The target was a bacterial DUF2958 domain-containing protein, possibly a single domain of it.

Target sequence: MKLLTAADRRALPALYAQESRGYDAVAYVKFFDPCGAATWYITEFDGDDILFGLCDLGFGEPELGYVNLSELQAVRGPLGLGVERDLYWTPRALRECAVSGVLR

Starting nanobody (the binder), numbered sequentially rather than by an antibody scheme: DVQLVESGGGSVQAGGSLRLSCAASGRVDDVHEMAWFRQAPGKEREFVVAIFPQISFKSYADSVKGRFTISVDNAKDTVYLQMNSLKPEDTAVYYCAALEYFQGRSGSAQYWGLGTQVTVSS

Predicted structure:
Amino acid sequence: MKLLTAADRRALPALYAQESRGYDAVAYVKFFDPCGAATWYITEFDGDDILFGLCDLGFGEPELGYVNLSELQAVRGPLGLGVERDLYWTPRALRECAVSGVLR
Amino acid sequence: DVQLVESGGGSVQAGGSLRLSCAASGRVDDVHEMAWFRQAPGKEREFVVAIFPQISFKSYADSVKGRFTISVDNAKDTVYLQMNSLKPEDTAVYYCAALEYFQGRSGSAQYWGLGTQVTVSS
């Protein structure tokens, strides 16, 4: 299942484009696992497969890192559910996303 | 419904290595994320590492990055923690933890093992 829209691809800057902003970097897209607590706040994209952002695997320990778009799109949980794009997400700074484990 | 059994703990000198195992059994299909935590005497339990098995990204505590490596053997439903360059500060009981799908509480593990002792002497 595709996770990025054409609008997302236009909005997401290249890797390292927000490096100097630190936690003021803007997360343009949010992905989440509807079957669990894992959440990804995406700030940058290489245009192909490599995403960068704040990754929270559901244990309350968010960490900046790289994830593969292809891997996220291949995730399958119970009932055949995969990772989903948050349709109500509005772009905001990573420091506003740091409260992991509490749904916002 | 899910049982987690840790093994591989023991005593080593500083700079040494240990490999911990966490074998999962029971309704393992209901578990999708696993982690290691540790607790030293008189301290709160702290996060060590977590894995979301279907993706390659792994989350490590800053204190163990570069020294500890988590891996999975899906055929055996077993998670491993390779601990290299051990320090006396790594002395603790190490617990395997797992999250079940559709948990209402995030940030908390649903299943815990009984723990395995790791002791690092200087």

All structures and binding changes were computed predictions, not measurements.

## Variant 1

Owing to A50->S + F52->Y, the complex was predicted to weaken greatly. In CDR2, A50 had rested against target L57 and F59, and F52 against target D33, A38, W40, L57 and V75. The variant had no reliable binding pose. Each substitution added a hydroxyl to a largely nonpolar patch, where burying it was probably costly.

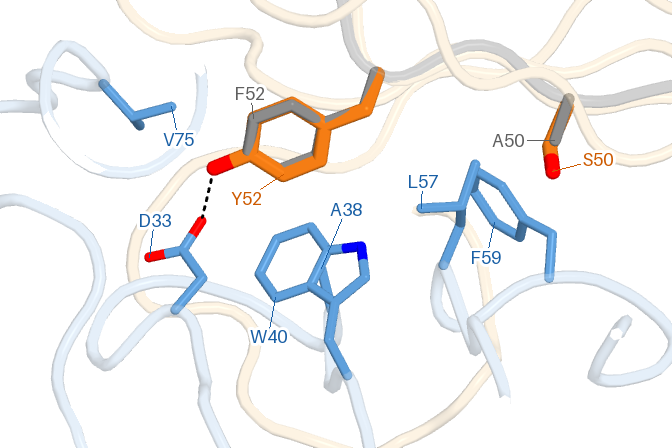
A50->S + F52->Y near target W40, L57, F59 and V75, with old side chains in gray, new ones in orange and target residues in blue. The close-ups each come from a single predicted structure, whose polar contacts are dashed; the text counts only contacts that most of the models share.

## Variant 2

In simulations, Q54->W + F102->W bound far less favorably than the reference. Q54 in CDR2 had touched target V75 and hydrogen-bonded to the R76 backbone. F102 in CDR3 had lain against target C35, P78 and L81, with a backbone hydrogen bond to C35. No dependable pose emerged, perhaps because one or both tryptophans were too bulky.

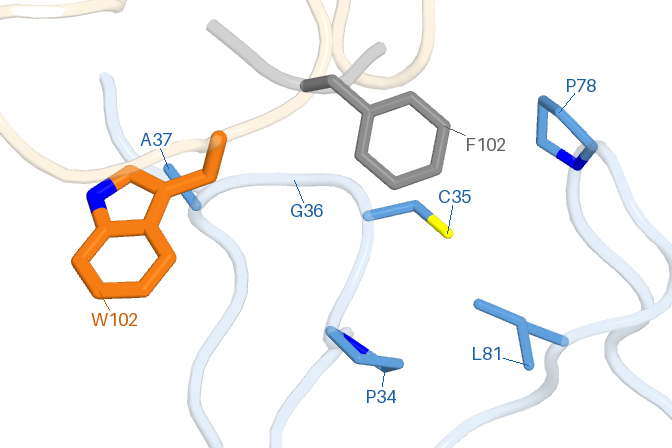
F102->W beside target C35, P78 and L81.

## Variant 3

L99->N + G107->I, both in CDR3, appeared highly unfavorable to predicted binding. L99 had touched target G58 and F59, whereas asparagine reached only F59. G107 had grazed the same target loop, and isoleucine made no lasting contact. Binder F52 also lost touch with target D33. Reduced nonpolar contact or a stiffer CDR3 could have been responsible.

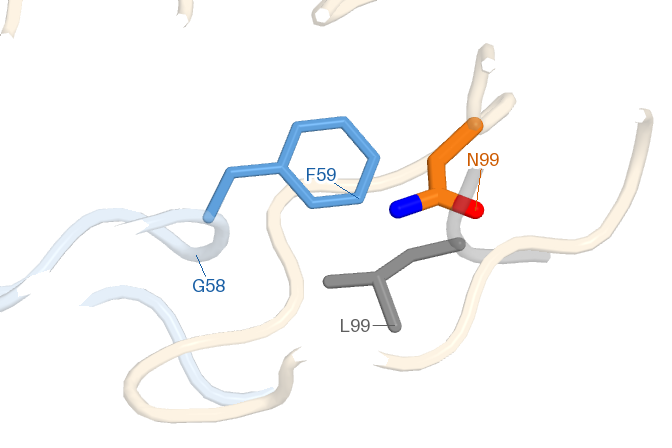
L99->N beside target G58 and F59.

## Variant 4

Variant L99->K + S106->T had a predicted affinity similar to that of the reference, which stayed unchanged. Lysine kept the contact with target F59 and added a hydrogen bond to the G58 backbone, plausibly because it combines a hydrocarbon stem with a polar tip. S106 in CDR3 had only brushed the target, and threonine formed no stable contact.

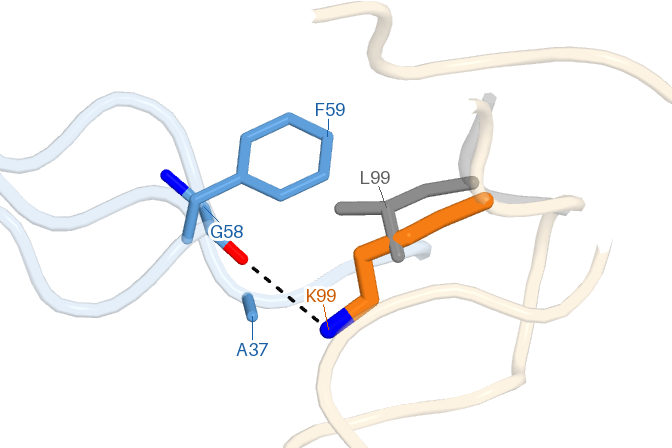
L99->K beside target A37, G58 and F59.

## Variant 5

With E33->V + S56->H, the modelled complex weakened. Valine in CDR1 removed a negative charge near target D33 and touched target L57 as well as F59. In CDR2, histidine retained a hydrogen bond to target E71, but the one from the S56 backbone disappeared, as did the bond from binder S59 to target E63. These polar losses may have outweighed the charge relief.

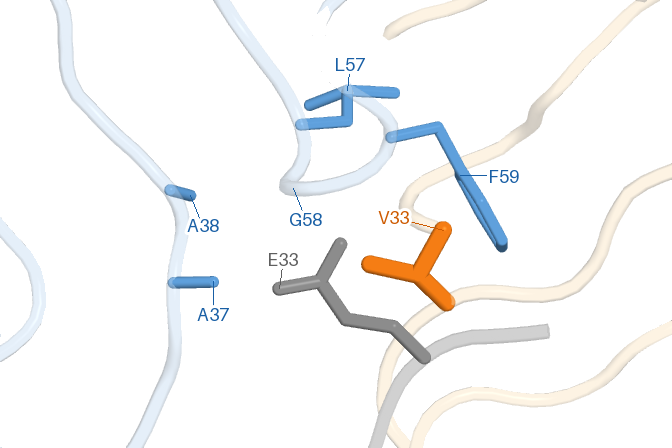
E33->V near target A38, L57 and F59.

## Variant 6

The A50->W + Q54->K variant bound much less favorably than the reference in simulations and found no convincing pose. Tryptophan probably overfilled the space that alanine had occupied against target L57 and F59. Lysine may also have been a poor replacement for the glutamine that bonded to the target R76 backbone.

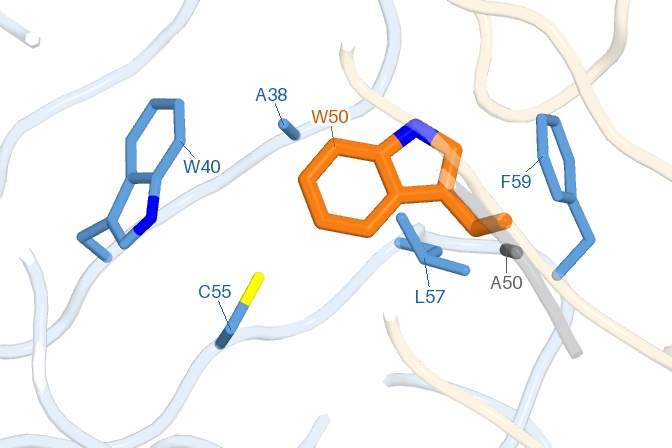
A50->W near target W40, L57 and F59.

## Variant 7

Placed in the reference, A50->V + Y101->W seemed very unfavorable to predicted binding. Y101 in CDR3 had lain against target C35, G77 and P78, and A50 against target L57 and F59. The variant could not be positioned with confidence. Both substitutions kept the general chemistry but added volume, suggesting that at least one site had little room to spare.

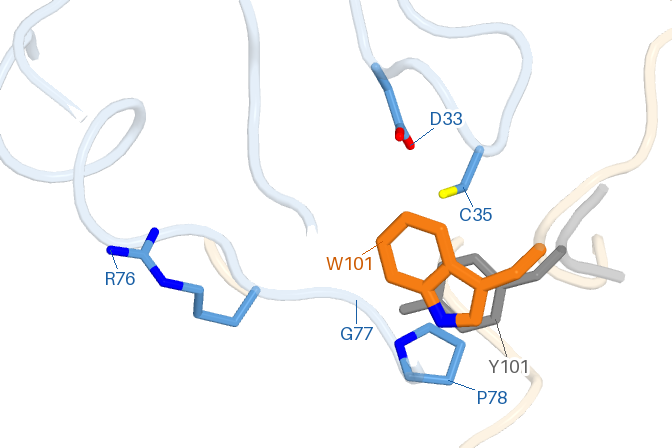
Y101->W near target C35, G77 and P78.

## Variant 8

For F57->S + G107->E, predicted affinity was lower than for the reference. The F57 ring in CDR2 had covered target C55, L57, E63, G65 and V67. Serine traded this for a hydrogen bond to target W40, probably poor compensation for so much buried surface. Glutamate at 107 merely grazed target L103 and R104, and binder S59 lost its bond to target E63.

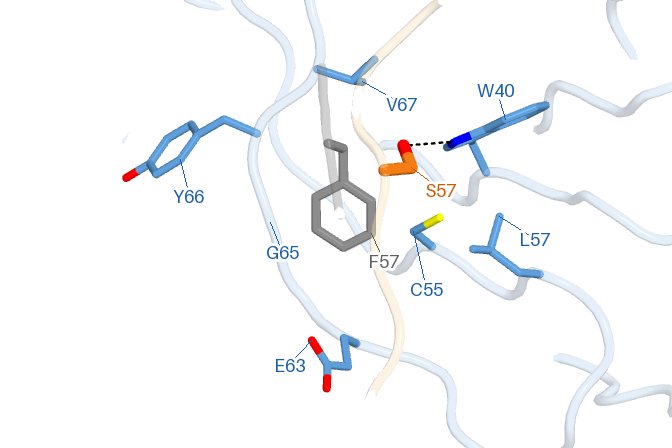
F57->S near target W40, C55, L57 and V67.

## Variant 9

Owing to S59->G + R105->F, the complex was predicted to strengthen, and this variant became the reference. S59 in CDR2 had touched target L57 and hydrogen-bonded to target E63 and the E61 backbone. Glycine gave up those bonds, and the binder Y60 backbone also released target E63. Position 105 in CDR3 had no persistent contact as either arginine or phenylalanine. Binder F102 gained contact with target G36, but overall the contacts did not explain the improvement.

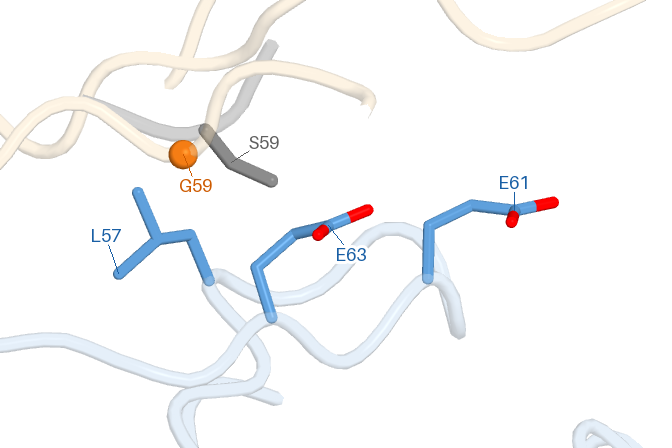
S59->G near target L57, E61 and E63.

## Variant 10

In simulations, S56->V + F57->S bound far less favorably than the new reference, with no trustworthy pose. Valine lacked the hydroxyl with which S56 had bonded to target E71, and serine lacked the ring that had covered target C55, L57, E63 and G65. Two neighboring CDR2 anchors were probably compromised at once.

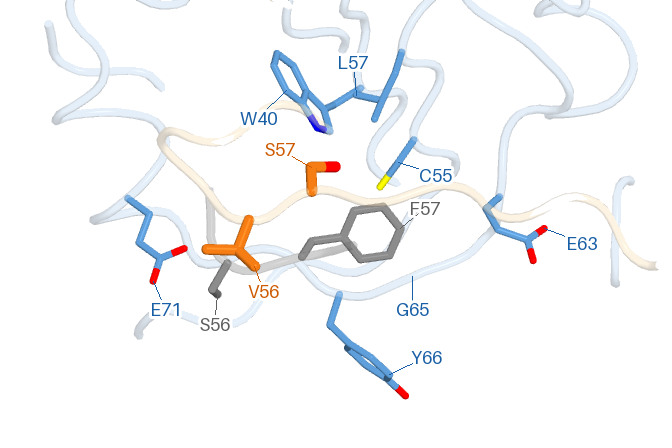
S56->V + F57->S near target C55, L57, E63 and E71.

## Variant 11

E33->I + F102->V appeared unfavorable to predicted binding. Like valine before it, isoleucine at 33 touched target L57 and F59 and removed the like-charge pairing with target D33. Valine at 102, however, lost the backbone bond to target C35 and the packing on C35, G36 and A37. A new hydrogen bond from binder Y101 to target D33 was apparently not enough to offset this.

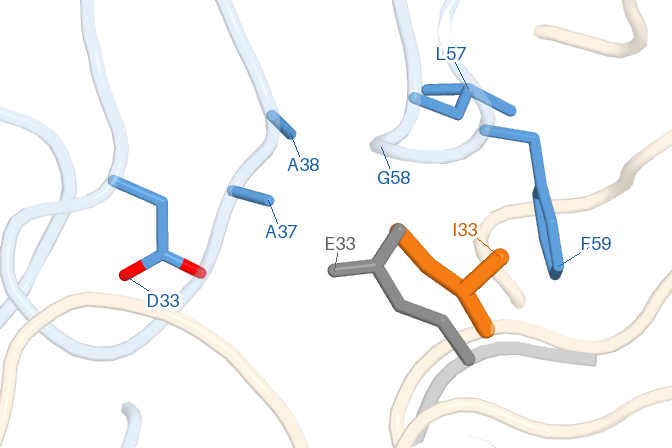
E33->I near target D33, L57 and F59.

## Variant 12

Variant E33->W + F52->H had a much lower predicted affinity than the reference, and its pose was uncertain. Histidine put a smaller, more polar ring where F52 had met target A38, W40, L57 and V75. Tryptophan added considerable bulk beside target F59. Either could have disrupted this nonpolar patch.

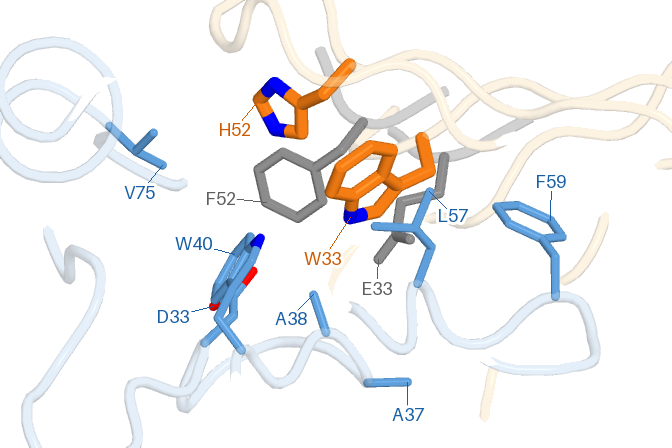
E33->W + F52->H near target D33, W40, L57 and F59.

## Variant 13

With Y101->W + F102->I, the modelled complex weakened sharply. Tryptophan kept the contacts with target C35 and P78 and added G77. Isoleucine preserved the backbone bond to target C35 but no longer packed against C35, G36 or A37. This suggested that the ring at 102 mattered beyond that bond, although tryptophan could have shared the blame.

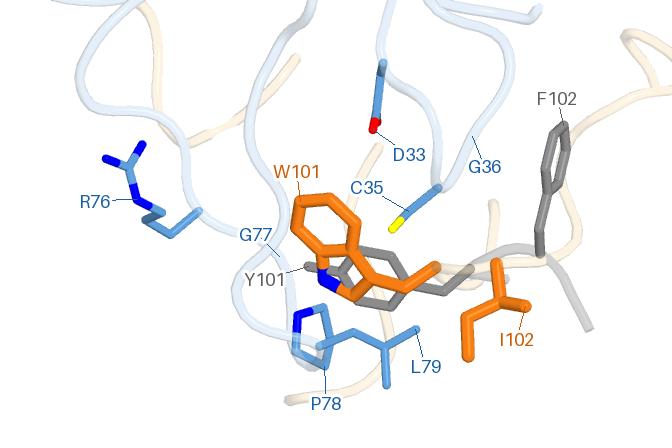
Y101->W + F102->I near target C35, G36, G77 and P78.

## Variant 14

Simulations had E33->W + I55->L binding much less favorably than the reference. I55 in CDR2 had rested against target E71, and E33 against target F59. As with the earlier tryptophan at 33, no reliable pose was found. Crowding there was plausible, but the altered branching at 55 could also have contributed.

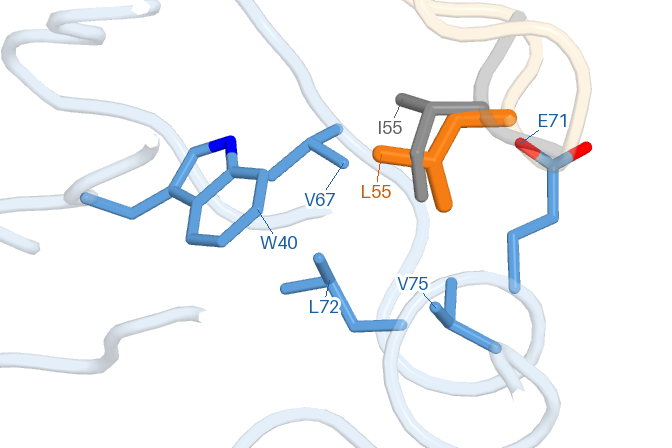
I55->L near target W40, V67, E71 and V75.

## Variant 15

S56->R + L99->H seemed highly unfavorable to predicted binding. Arginine replaced the side-chain and backbone hydrogen bonds to target E71 with packing and a salt bridge. Histidine touched target A37, G58 and F59 and bonded to the G58 backbone, while binder F102 lost target G36. These mostly attractive contacts did not account for so large a drop, though serine's close fit to E71 may have been hard to replace.

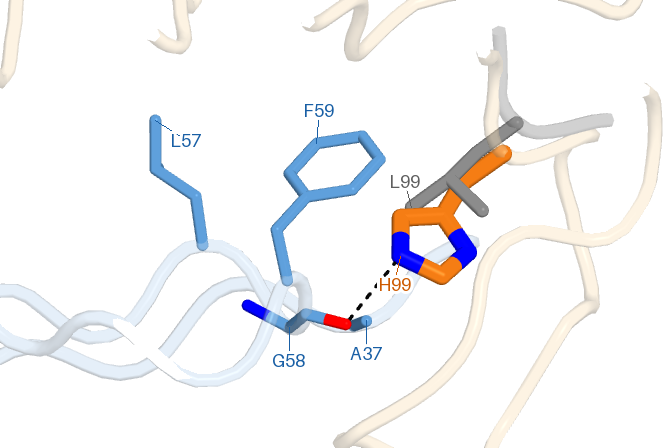
L99->H beside target A37, G58 and F59.

## Variant 16

Predicted affinity for Q54->L + Y101->V was far below that of the reference, and no clear pose emerged. Leucine had no amide to bond with the target R76 backbone, and valine offered much less surface than tyrosine to target C35 and P78. Both changes probably loosened the hold on this target loop.

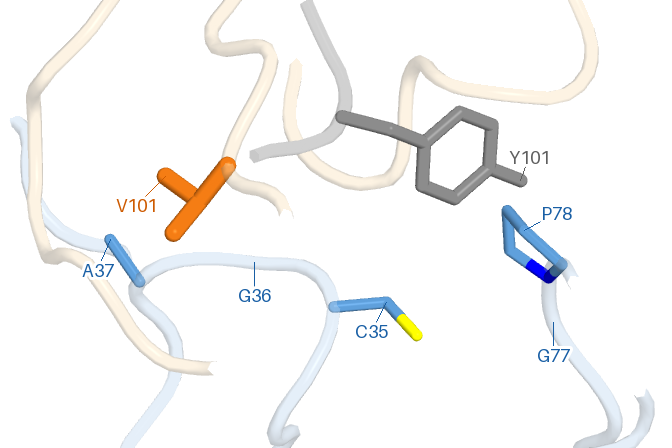
Y101->V near target C35, G77 and P78.

## Variant 17

Owing to I55->L + F102->I, the complex was predicted to weaken greatly. Leucine broadened the contacts at 55 from target E71 alone to W40, V67, E71, L72 and V75. Isoleucine at 102 lost all stable contact, including the backbone bond to target C35. That loss was the more visible cause, but the extra contacts did not establish that leucine was harmless.

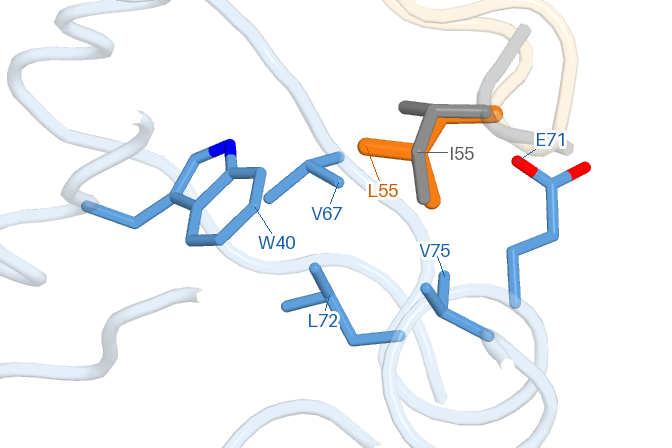
I55->L near target W40, V67, E71, L72 and V75.

## Variant 18

In simulations, S56->L + S108->T bound far less favorably than the reference and gave no credible pose. S108 in CDR3 had only skimmed target G36, while S56 had bonded to target E71 through both side chain and backbone. A larger, nonpolar residue facing that carboxylate was the likelier problem.

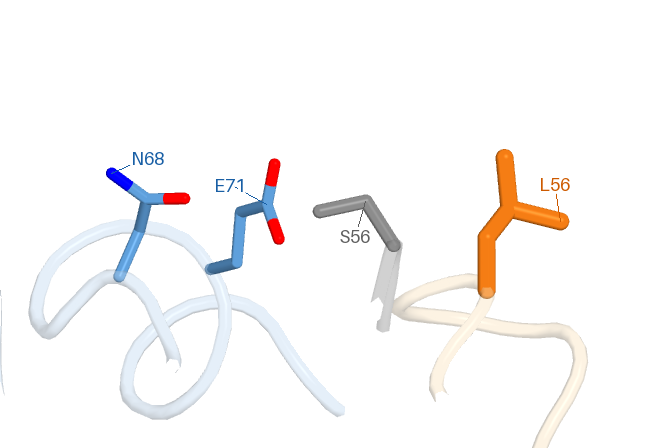
S56->L beside target N68 and E71.

## Variant 19

L99->K + G104->W appeared favorable to predicted binding, and this variant became the reference. Lysine kept leucine's contacts with target G58 and F59 and added a hydrogen bond to the G58 backbone. G104 in CDR3 had made no lasting contact, whereas tryptophan lay against target G36 and bonded to the P34 backbone. Binder H32 gained a hydrogen bond to target D33, and binder F102 exchanged target G36 for P78.

Lysine had made little difference when paired with S106->T, which hinted at a role for tryptophan. That test used an earlier reference, however, so neither substitution could be credited alone.

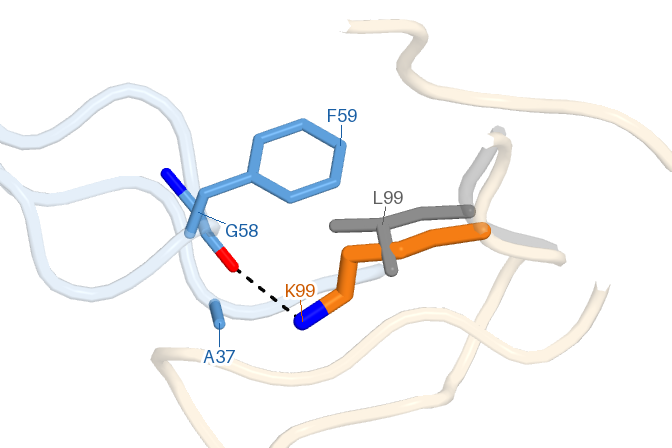
L99->K beside target A37, G58 and F59.

## The resulting design

The best design overall carried S59->G + L99->K + G104->W + R105->F. It had a confidently modelled interface and was predicted to bind better than the starting nanobody.

Final sequence: DVQLVESGGGSVQAGGSLRLSCAASGRVDDVHEMAWFRQAPGKEREFVVAIFPQISFKGYADSVKGRFTISVDNAKDTVYLQMNSLKPEDTAVYYCAAKEYFQWFSGSAQYWGLGTQVTVSS

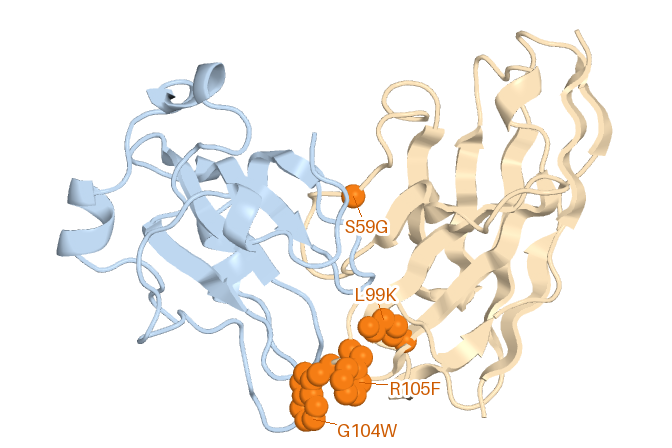
The final complex, with the target in pale blue, the binder in pale orange and side chains that differ from the start as orange spheres.

## What the predictions favored

Because substitutions came in pairs, these preferences were inferences. The predictions favored nonpolar cover for target W40, L57 and F59, supplied by a small residue at binder 50, phenylalanines at 52 and 57, and support from A35, F37 and I55. Beside this patch, they favored serine at binder 56 for its hydrogen bonds to target E71, and glutamine at 54 for the target R76 backbone.

In CDR3, they favored Y101 and F102 against target C35 and P78, with the F102 backbone bonded to C35. Lysine at binder 99 and tryptophan at 104 were favored together, each pairing nonpolar contact with a hydrogen bond to the target backbone. In the final model, binder S106 and G107 also bonded to the target's D56 to G60 stretch. Glycine at binder 59 and phenylalanine at 105 were favored as a pair, without a clear structural reason.

The predictions argued against added bulk at binder 33 or 50, polar groups at 50 or 52, larger residues at 56 or 107, and replacing the rings at 57, 101 or 102. Removing the like charge at binder 33, adding a salt bridge or simply making more contacts did not yield a better variant when an existing anchor was disturbed alongside it.